Mutational analysis of a minibinder against a histidine kinase-like protein

The target was a histidine kinase-like protein from Actinomycetes, or possibly one domain of it.

Target sequence: MPVVRFGFSPAPVHVRTARLVASSVAQQAPLPGELLSEVRQATGEACSRAVVRHRRFGISDLVRMQLTIGAHFVAEVADFAPVTSTQLRDVSPDPADLTTQTADDDTLTEEVALTLLAGLVTDLQVIEAPDGIGSIVRMSWPL

Starting minibinder sequence: NNGGSYAYLEFSSSSSSSSSSSSSDTDTIYISEEDAENNDDFLKRLEKIVKKQVKKLLKKARQ

Predicted structure:
Amino acid sequence: MPVVRFGFSPAPVHVRTARLVASSVAQQAPLPGELLSEVRQATGEACSRAVVRHRRFGISDLVRMQLTIGAHFVAEVADFAPVTSTQLRDVSPDPADLTTQTADDDTLTEEVALTLLAGLVTDLQVIEAPDGIGSIVRMSWPL
Amino acid sequence: NNGGSYAYLEFSSSSSSSSSSSSSDTDTIYISEEDAENNDDFLKRLEKIVKKQVKKLLKKARQ
């Protein structure tokens, strides 16, 4: 089962390379051409989110992307930033609380990114580390 | 500051059945920030290398 690993310093320039690598691998899987742009966009958004998260928390560790060709084409993007949104999910905020913008700008930006990914990729999973450090965005396409 | 921004690319096969426990049949390519940003010829070559290496791994998987 082919596995391609791409690790990069958290800088925007490497997101472009990640998109190139992901679409090139998907083409060989093969995924049809109309799905290749979806793969490029989705991996770009996931990697950009990971870069923002590493920069927000001052993390110099590499962002890691893994691509696997099996029954599905699977793209996984791992970051090592703290998981901070868990407390907000345990609370059922009033609509007034939502209008008062209880979340900070960085938290909202990250949630918008996940919402965009969920609209791009039907099979999306976010896997958060149980100790609260690190998460994986897993995206898959049937072959 | 960390003066070296870079990326790496590794190709491997995930196989649990092998009779040999070889730890090192991986090809690793290192990519500098300068190449990623300013070297279109390098990026075109990288695309070709990726496609070739994935084809090679797929042929092995189909044996």

All structures and effects on binding were predicted computationally, and none was measured by experiment.

The S12F/E37D/L46E mutant was predicted to bind far less avidly than the starting design, which remained the running best. On the binder's first strand, F12 kept the backbone pairing with target V3 but traded a hydrogen bond to target R5 for packing against V3 and R5. In the first helix, D37 loosened a contact with target V13. In the second, L46E put a charge where leucine had grazed target T17 and V21. Partly burying that charge may have been costly, although no mutation was isolated.

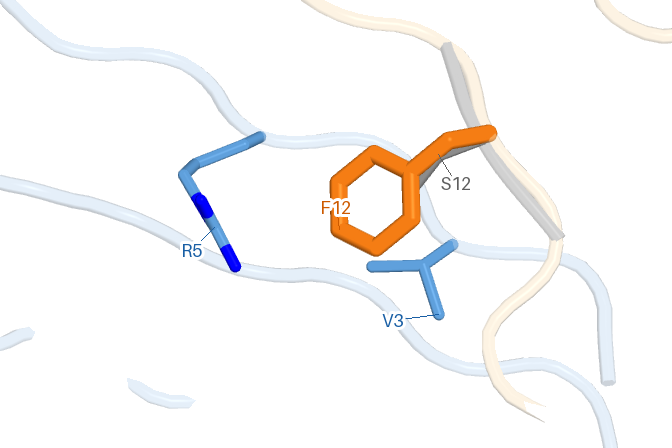
Binder S12F beside target V3 and R5, with the old side chain gray, the new one orange and target residues blue. The close-ups each come from a single predicted structure, whose polar contacts are dashed; some don't hold up in repeat predictions, and the text doesn't count them.

The binder was changed by F11V, E37A and L43K, with no net effect on predicted binding, and the mutant was set aside. The smaller V11 still lay against target V4, whereas A37 only skimmed target V13. Binder K43 retained the contact with target L20, presumably through its aliphatic stem, despite approaching the like charge of target R16.

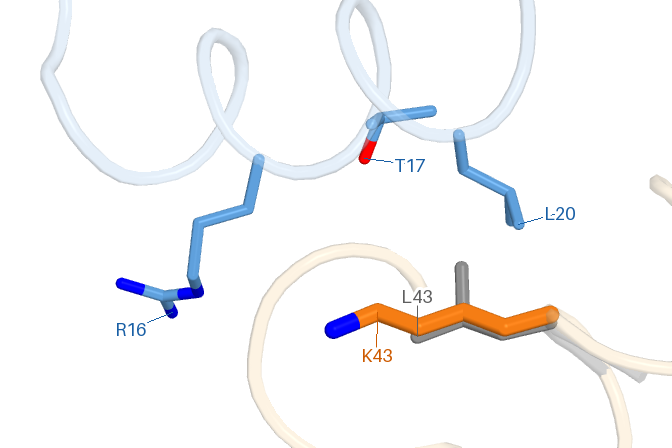
Binder L43K with target R16, T17 and L20.

When Y8S, E33K and A36P were assessed, the modelled binder performed like the running best and did not replace it. Binder S8 preserved the backbone pairing with target G7 but lost the tyrosine's packing against G7 and target L62. Neither K33 nor P36 engaged the target steadily. New hydrogen bonds, from binder Y6 to target H14 and from binder E37 to target H14 and T17, may have compensated.

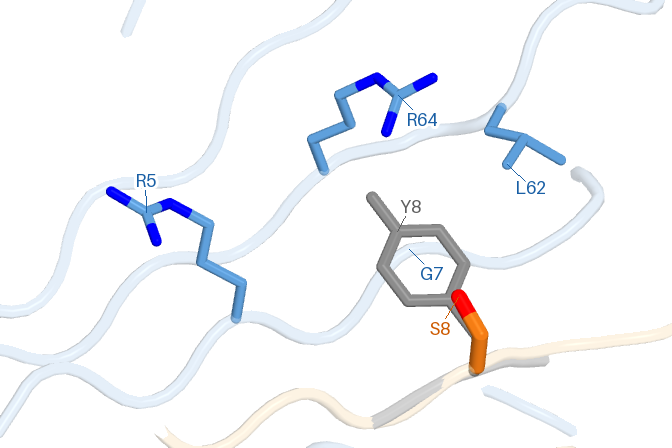
Binder Y8S with target R5, G7, L62 and R64.

Predicted binding under S5G, A36K and L57W was impaired. Glycine removed the hydrogen bond from binder loop residue S5 to target H14, and K36 found no stable partner. In the second helix, W57 spread from target P2 onto V3 and V4, while binder L58 lost P2 and binder E33 lost target V13. The indole's wider reach thus did not offset the other changes, and its bulk may have disturbed its neighbor.

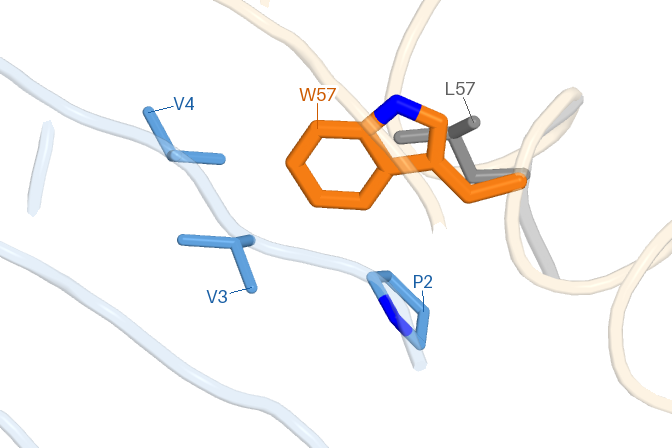
Binder L57W with target P2, V3 and V4.

The L9V/S18P/L58I mutant was expected to bind more avidly than the running best, and all three mutations were carried forward. On the strand, V9 stayed against target F6 but lacked leucine's contact with target V21 in this model. Binder I58 kept target Q28 and exchanged target P2 for I69, while P18 had no lasting contact. A salt bridge also appeared between binder D40 and target R16. Valine's preference for strands and the nonpolar pairing of the isoleucines were plausible contributors, but their effects could not be separated.

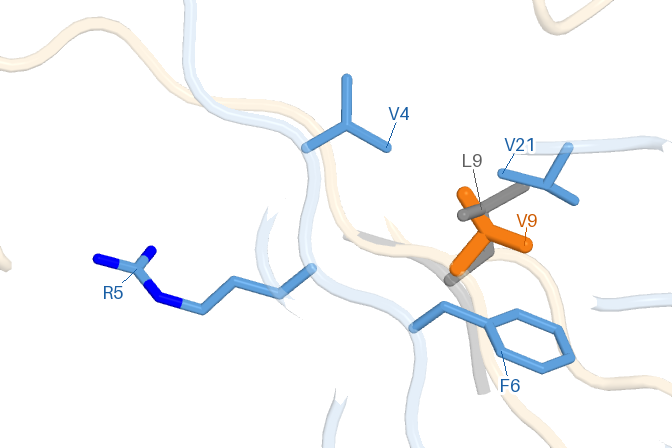
Binder L9V with target V4, R5, F6 and V21.

Introducing S12A, S14A and S16V had no net effect on computed binding, and the running best was retained. Binder A12 and A14 maintained backbone hydrogen bonds to target V3 and M1, respectively, which required no serine hydroxyl. A14 added packing against M1, and V16 stayed free of the target. The hydrogen bond to target R5 and the salt bridge from binder D40 both disappeared, suggesting that neither was essential.

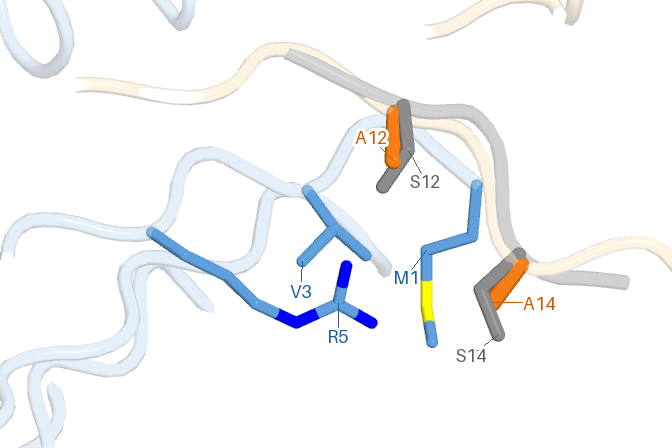
Binder S12A and S14A with target M1, V3 and R5.

With S12A, S15G and E37K, the binder was predicted to perform like the running best, and the mutations were not kept. A12 again held target V3 while releasing R5, and loop position 15 remained unengaged. Despite the charge reversal, binder K37 still rested on target V13 and gained a backbone hydrogen bond with target R16. Packing at this position probably depended more on methylene groups than on charge.

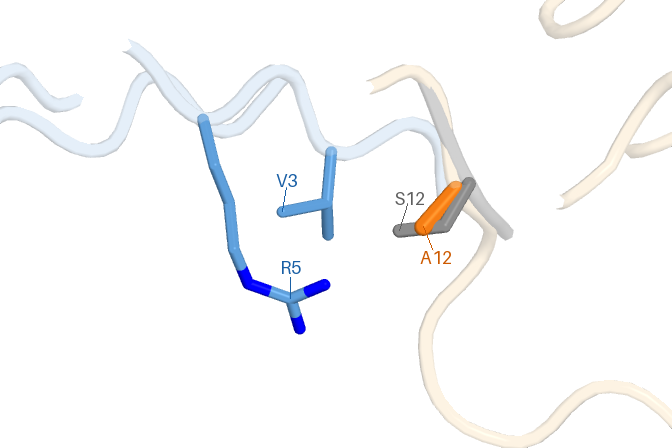
Binder S12A with target V3 and R5.

Modelled binding was preserved under S12A, S14A and D40P, which were likewise left behind. The alanines again paired with the backbone of target V3 and M1. Proline at binder position 40, in the second helix, eliminated the salt bridge to target R16, further evidence that this ion pair contributed little.

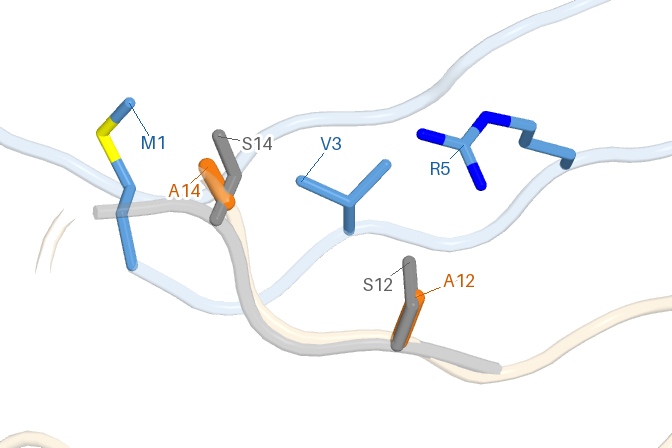
Binder S12A and S14A near target M1, V3 and R5.

The A7K/E10D/E47F mutant was predicted to bind far less avidly than the running best, and it could not be placed reliably on the target. Previously, binder A7 had nestled among target F6, F8 and H14, binder E10 had formed backbone and ionic bonds with target R5, and binder E47 had leaned on target L20. A long, charged lysine probably suited the aromatic site poorly, and the shorter aspartate may have reached R5 less easily. Without a dependable structure, neither explanation could be checked.

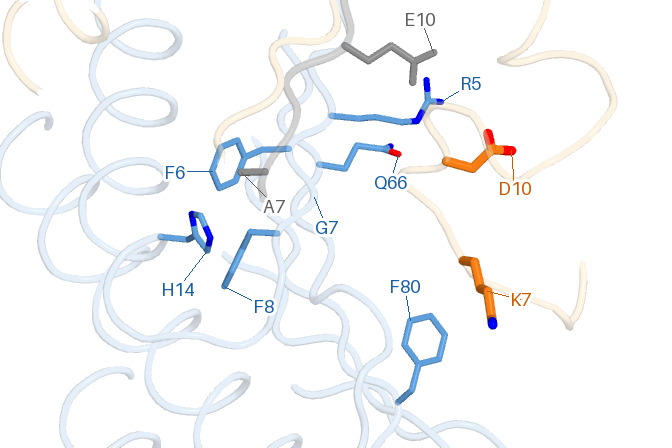
Binder A7K and E10D, laid onto the running best's pose, with target residues including R5, F6, F8 and H14.

The binder was altered by Y6F, D40E and V50I with no net change in predicted binding, so the running best stood. Phenylalanine reproduced the tyrosine's backbone bonds to target S9 and its contact with target L62, implying that the hydroxyl was dispensable. Binder E40 maintained the salt bridge to target R16. The larger I50 reached target V21 as well as S24, but binder E47 parted from target L20.

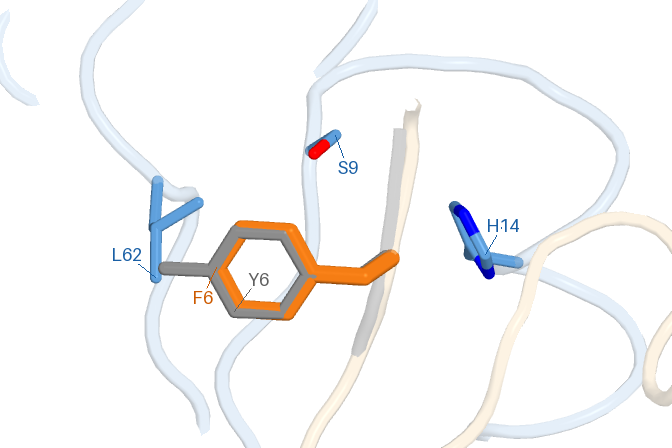
Binder Y6F with target S9, H14 and L62.

On assessment of E33Q, K51Q and V54T, the modelled binder roughly matched the running best and was not adopted. Binder Q33 still met target V13, Q51 kept its packing against target S24 and Q28 and its hydrogen bond to Q27, and T54 occupied valine's place against target V25 and Q28. Side chains of similar reach or shape appeared sufficient at these helical positions, even with altered charge or polarity.

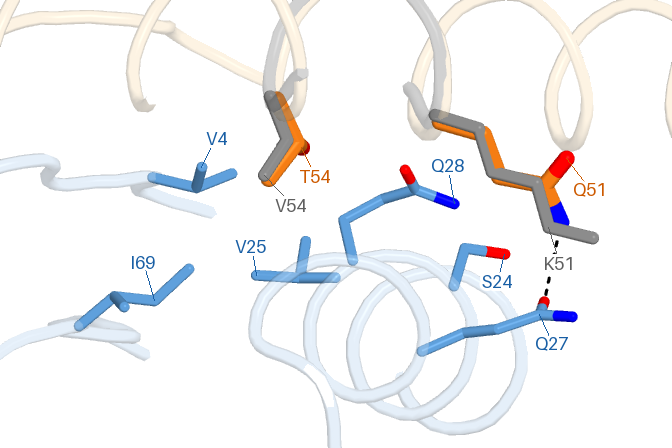
Binder K51Q and V54T with target residues including S24, V25, Q27 and Q28.

Computed binding under A7L, V9Q and E33V was severely impaired, and the binder moved to a different pose. L7 left the site formed by target F6, F8 and H14, Q9 lost target F6, and binder Y6 no longer paired with target S9. Instead, binder V33 lay against target F6 and H14 and paired with the backbone of G7 and S9, while binder D27 paired with target V3. Added bulk at position 7 or polarity at position 9 may have dislodged the original strand.

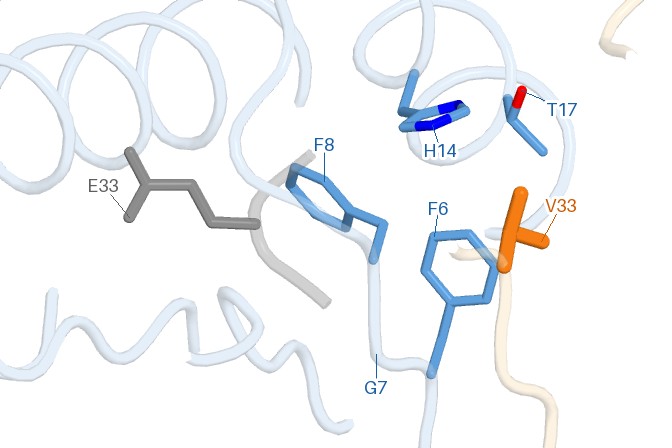
Binder E33V with target F6, G7, F8, H14 and T17, with the running best laid onto the mutant's pose.

The Y8L/E37D/L57H mutant was expected to bind less avidly than the running best. Binder L8 retained backbone pairing with target G7 but lost the ring's packing against G7 and target L62, while D37 and H57 still contacted target V13 and P2, respectively. Because the Y8S mutant had tolerated the same loss, the contacts did not clearly explain the decline. One possibility was that polar histidine suited the target's proline less well than leucine had.

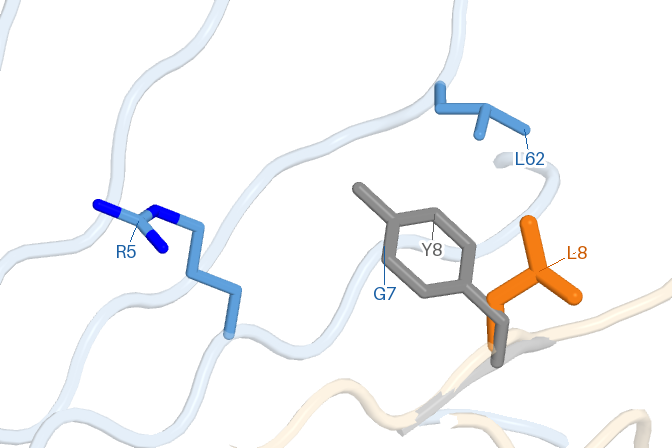
Binder Y8L with target R5, G7 and L62.

Changing the binder by F11M, S13P and S16V enhanced predicted binding, and this mutant became the running best. The flexible, nonpolar M11 took over phenylalanine's contact with target V4. Just beyond the strand, P13 formed a backbone hydrogen bond with target M1, which serine had only brushed, replacing the bond from binder S14. Binder R62 gained a hydrogen bond to the backbone of target A29, whereas binder S12 lost target R5 and binder V50 lost target S24. V16 made no persistent contact. Proline may have stiffened the strand's exit in a favorable shape, but it was not tested alone.

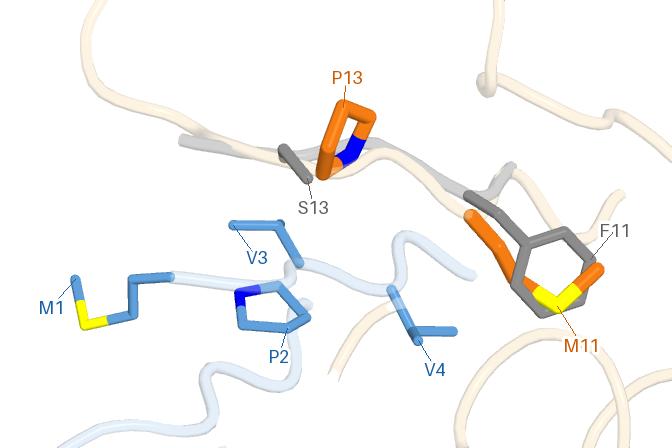
Binder F11M and S13P with target M1, P2, V3 and V4.

When E10L, S32Y and L46Y were assessed, the binder was predicted to underperform the running best by a wide margin, and no trustworthy arrangement of the complex emerged. Leucine could not have sustained the salt bridge from binder E10 to target R5. Binder S32, on the second strand, had only skirted target H14, as had binder L46 with target T17 and V21. Tyrosines there might have crowded the interface or disrupted the binder's own fold.

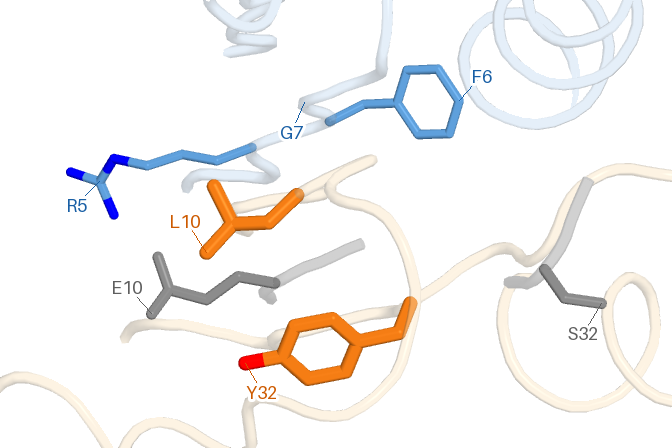
Binder E10L and S32Y, laid onto the running best's pose, with target R5, F6 and G7.

Predicted binding was preserved under S12A, S14A and S19G, and the running best was unchanged. Binder A12 still paired with target V3, and G19 had no steady partner. The backbone bond to target M1 passed from binder P13 to A14. Binder V50 regained target S24 and I58 reached target P2, while binder A61 and R62 lost target P2 and A29, respectively. These exchanges apparently balanced out.

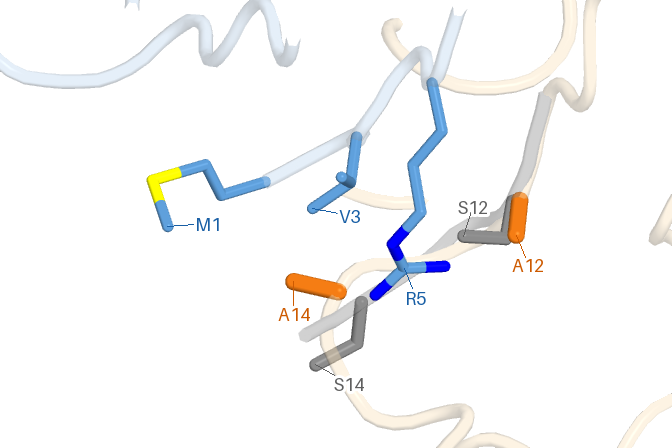
Binder S12A and S14A alongside target M1, V3 and R5.

The V9E/L57E/A61I mutant was predicted to bind much less avidly than the running best, and its position on the target was uncertain. In the running best, binder V9 contacted target F6 and V21, and binder L57 and A61 both rested against target P2. Placing glutamates on these nonpolar surfaces would have carried a desolvation cost, a likely reason for the decline, although the bulkier I61 could also have interfered.

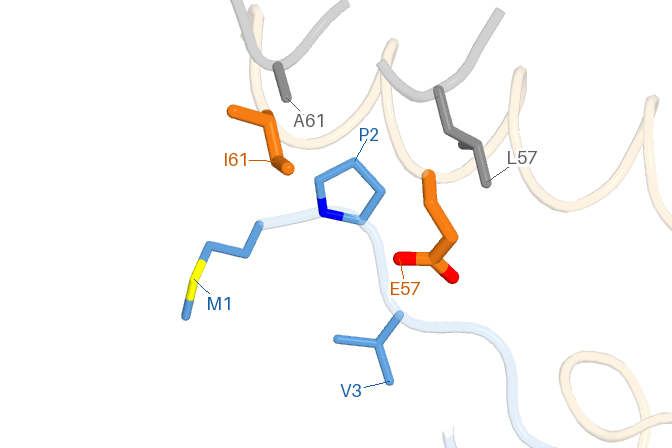
Binder A61I and L57E with target M1, P2 and V3.

The best design overall carried L9V, F11M, S13P, S16V, S18P and L58I. It was predicted to bind better than the starting design, and its interface was modelled with confidence.

Final minibinder sequence: NNGGSYAYVEMSPSSVSPSSSSSSDTDTIYISEEDAENNDDFLKRLEKIVKKQVKKLIKKARQ

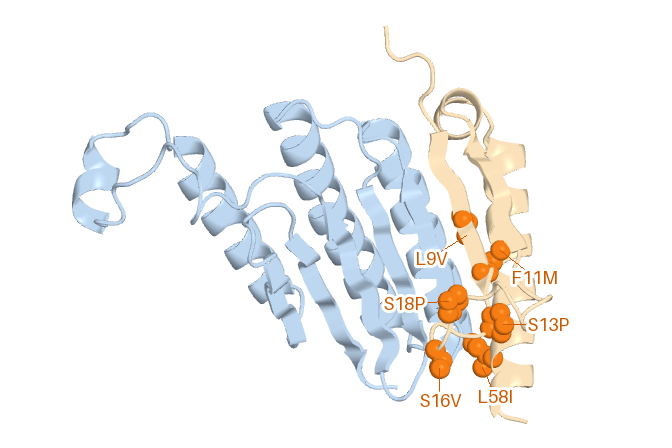
The final complex, with the target pale blue, the binder pale orange and side chains that differ from the start shown as orange spheres.

Taken together, the predictions favored a binder whose positions 6, 8, 10, 12 and 13 paired through the backbone with target S9, G7, R5, V3 and M1, respectively. Along this stretch they favored an aromatic residue at 6, a small one at 7, an aliphatic one at 9, glutamate at 10 opposite target R5, and a nonpolar residue at 11, with proline accommodated at 13. The second helix supplied the other main surface: side chains with aliphatic stems at 43, 47 and 51 met target L20, S24 and Q28, a branched residue at 54 met target V25, leucine at 57 covered target P2, and isoleucine at 58 reached target I69. Binder positions 12, 14, 33 and 40 tolerated substitution. Because mutations always came in groups, the liabilities remained inferences, but the predictions disfavored bulk at binder position 7, polar or charged residues at 9, and replacement of binder E10, L46 or L57.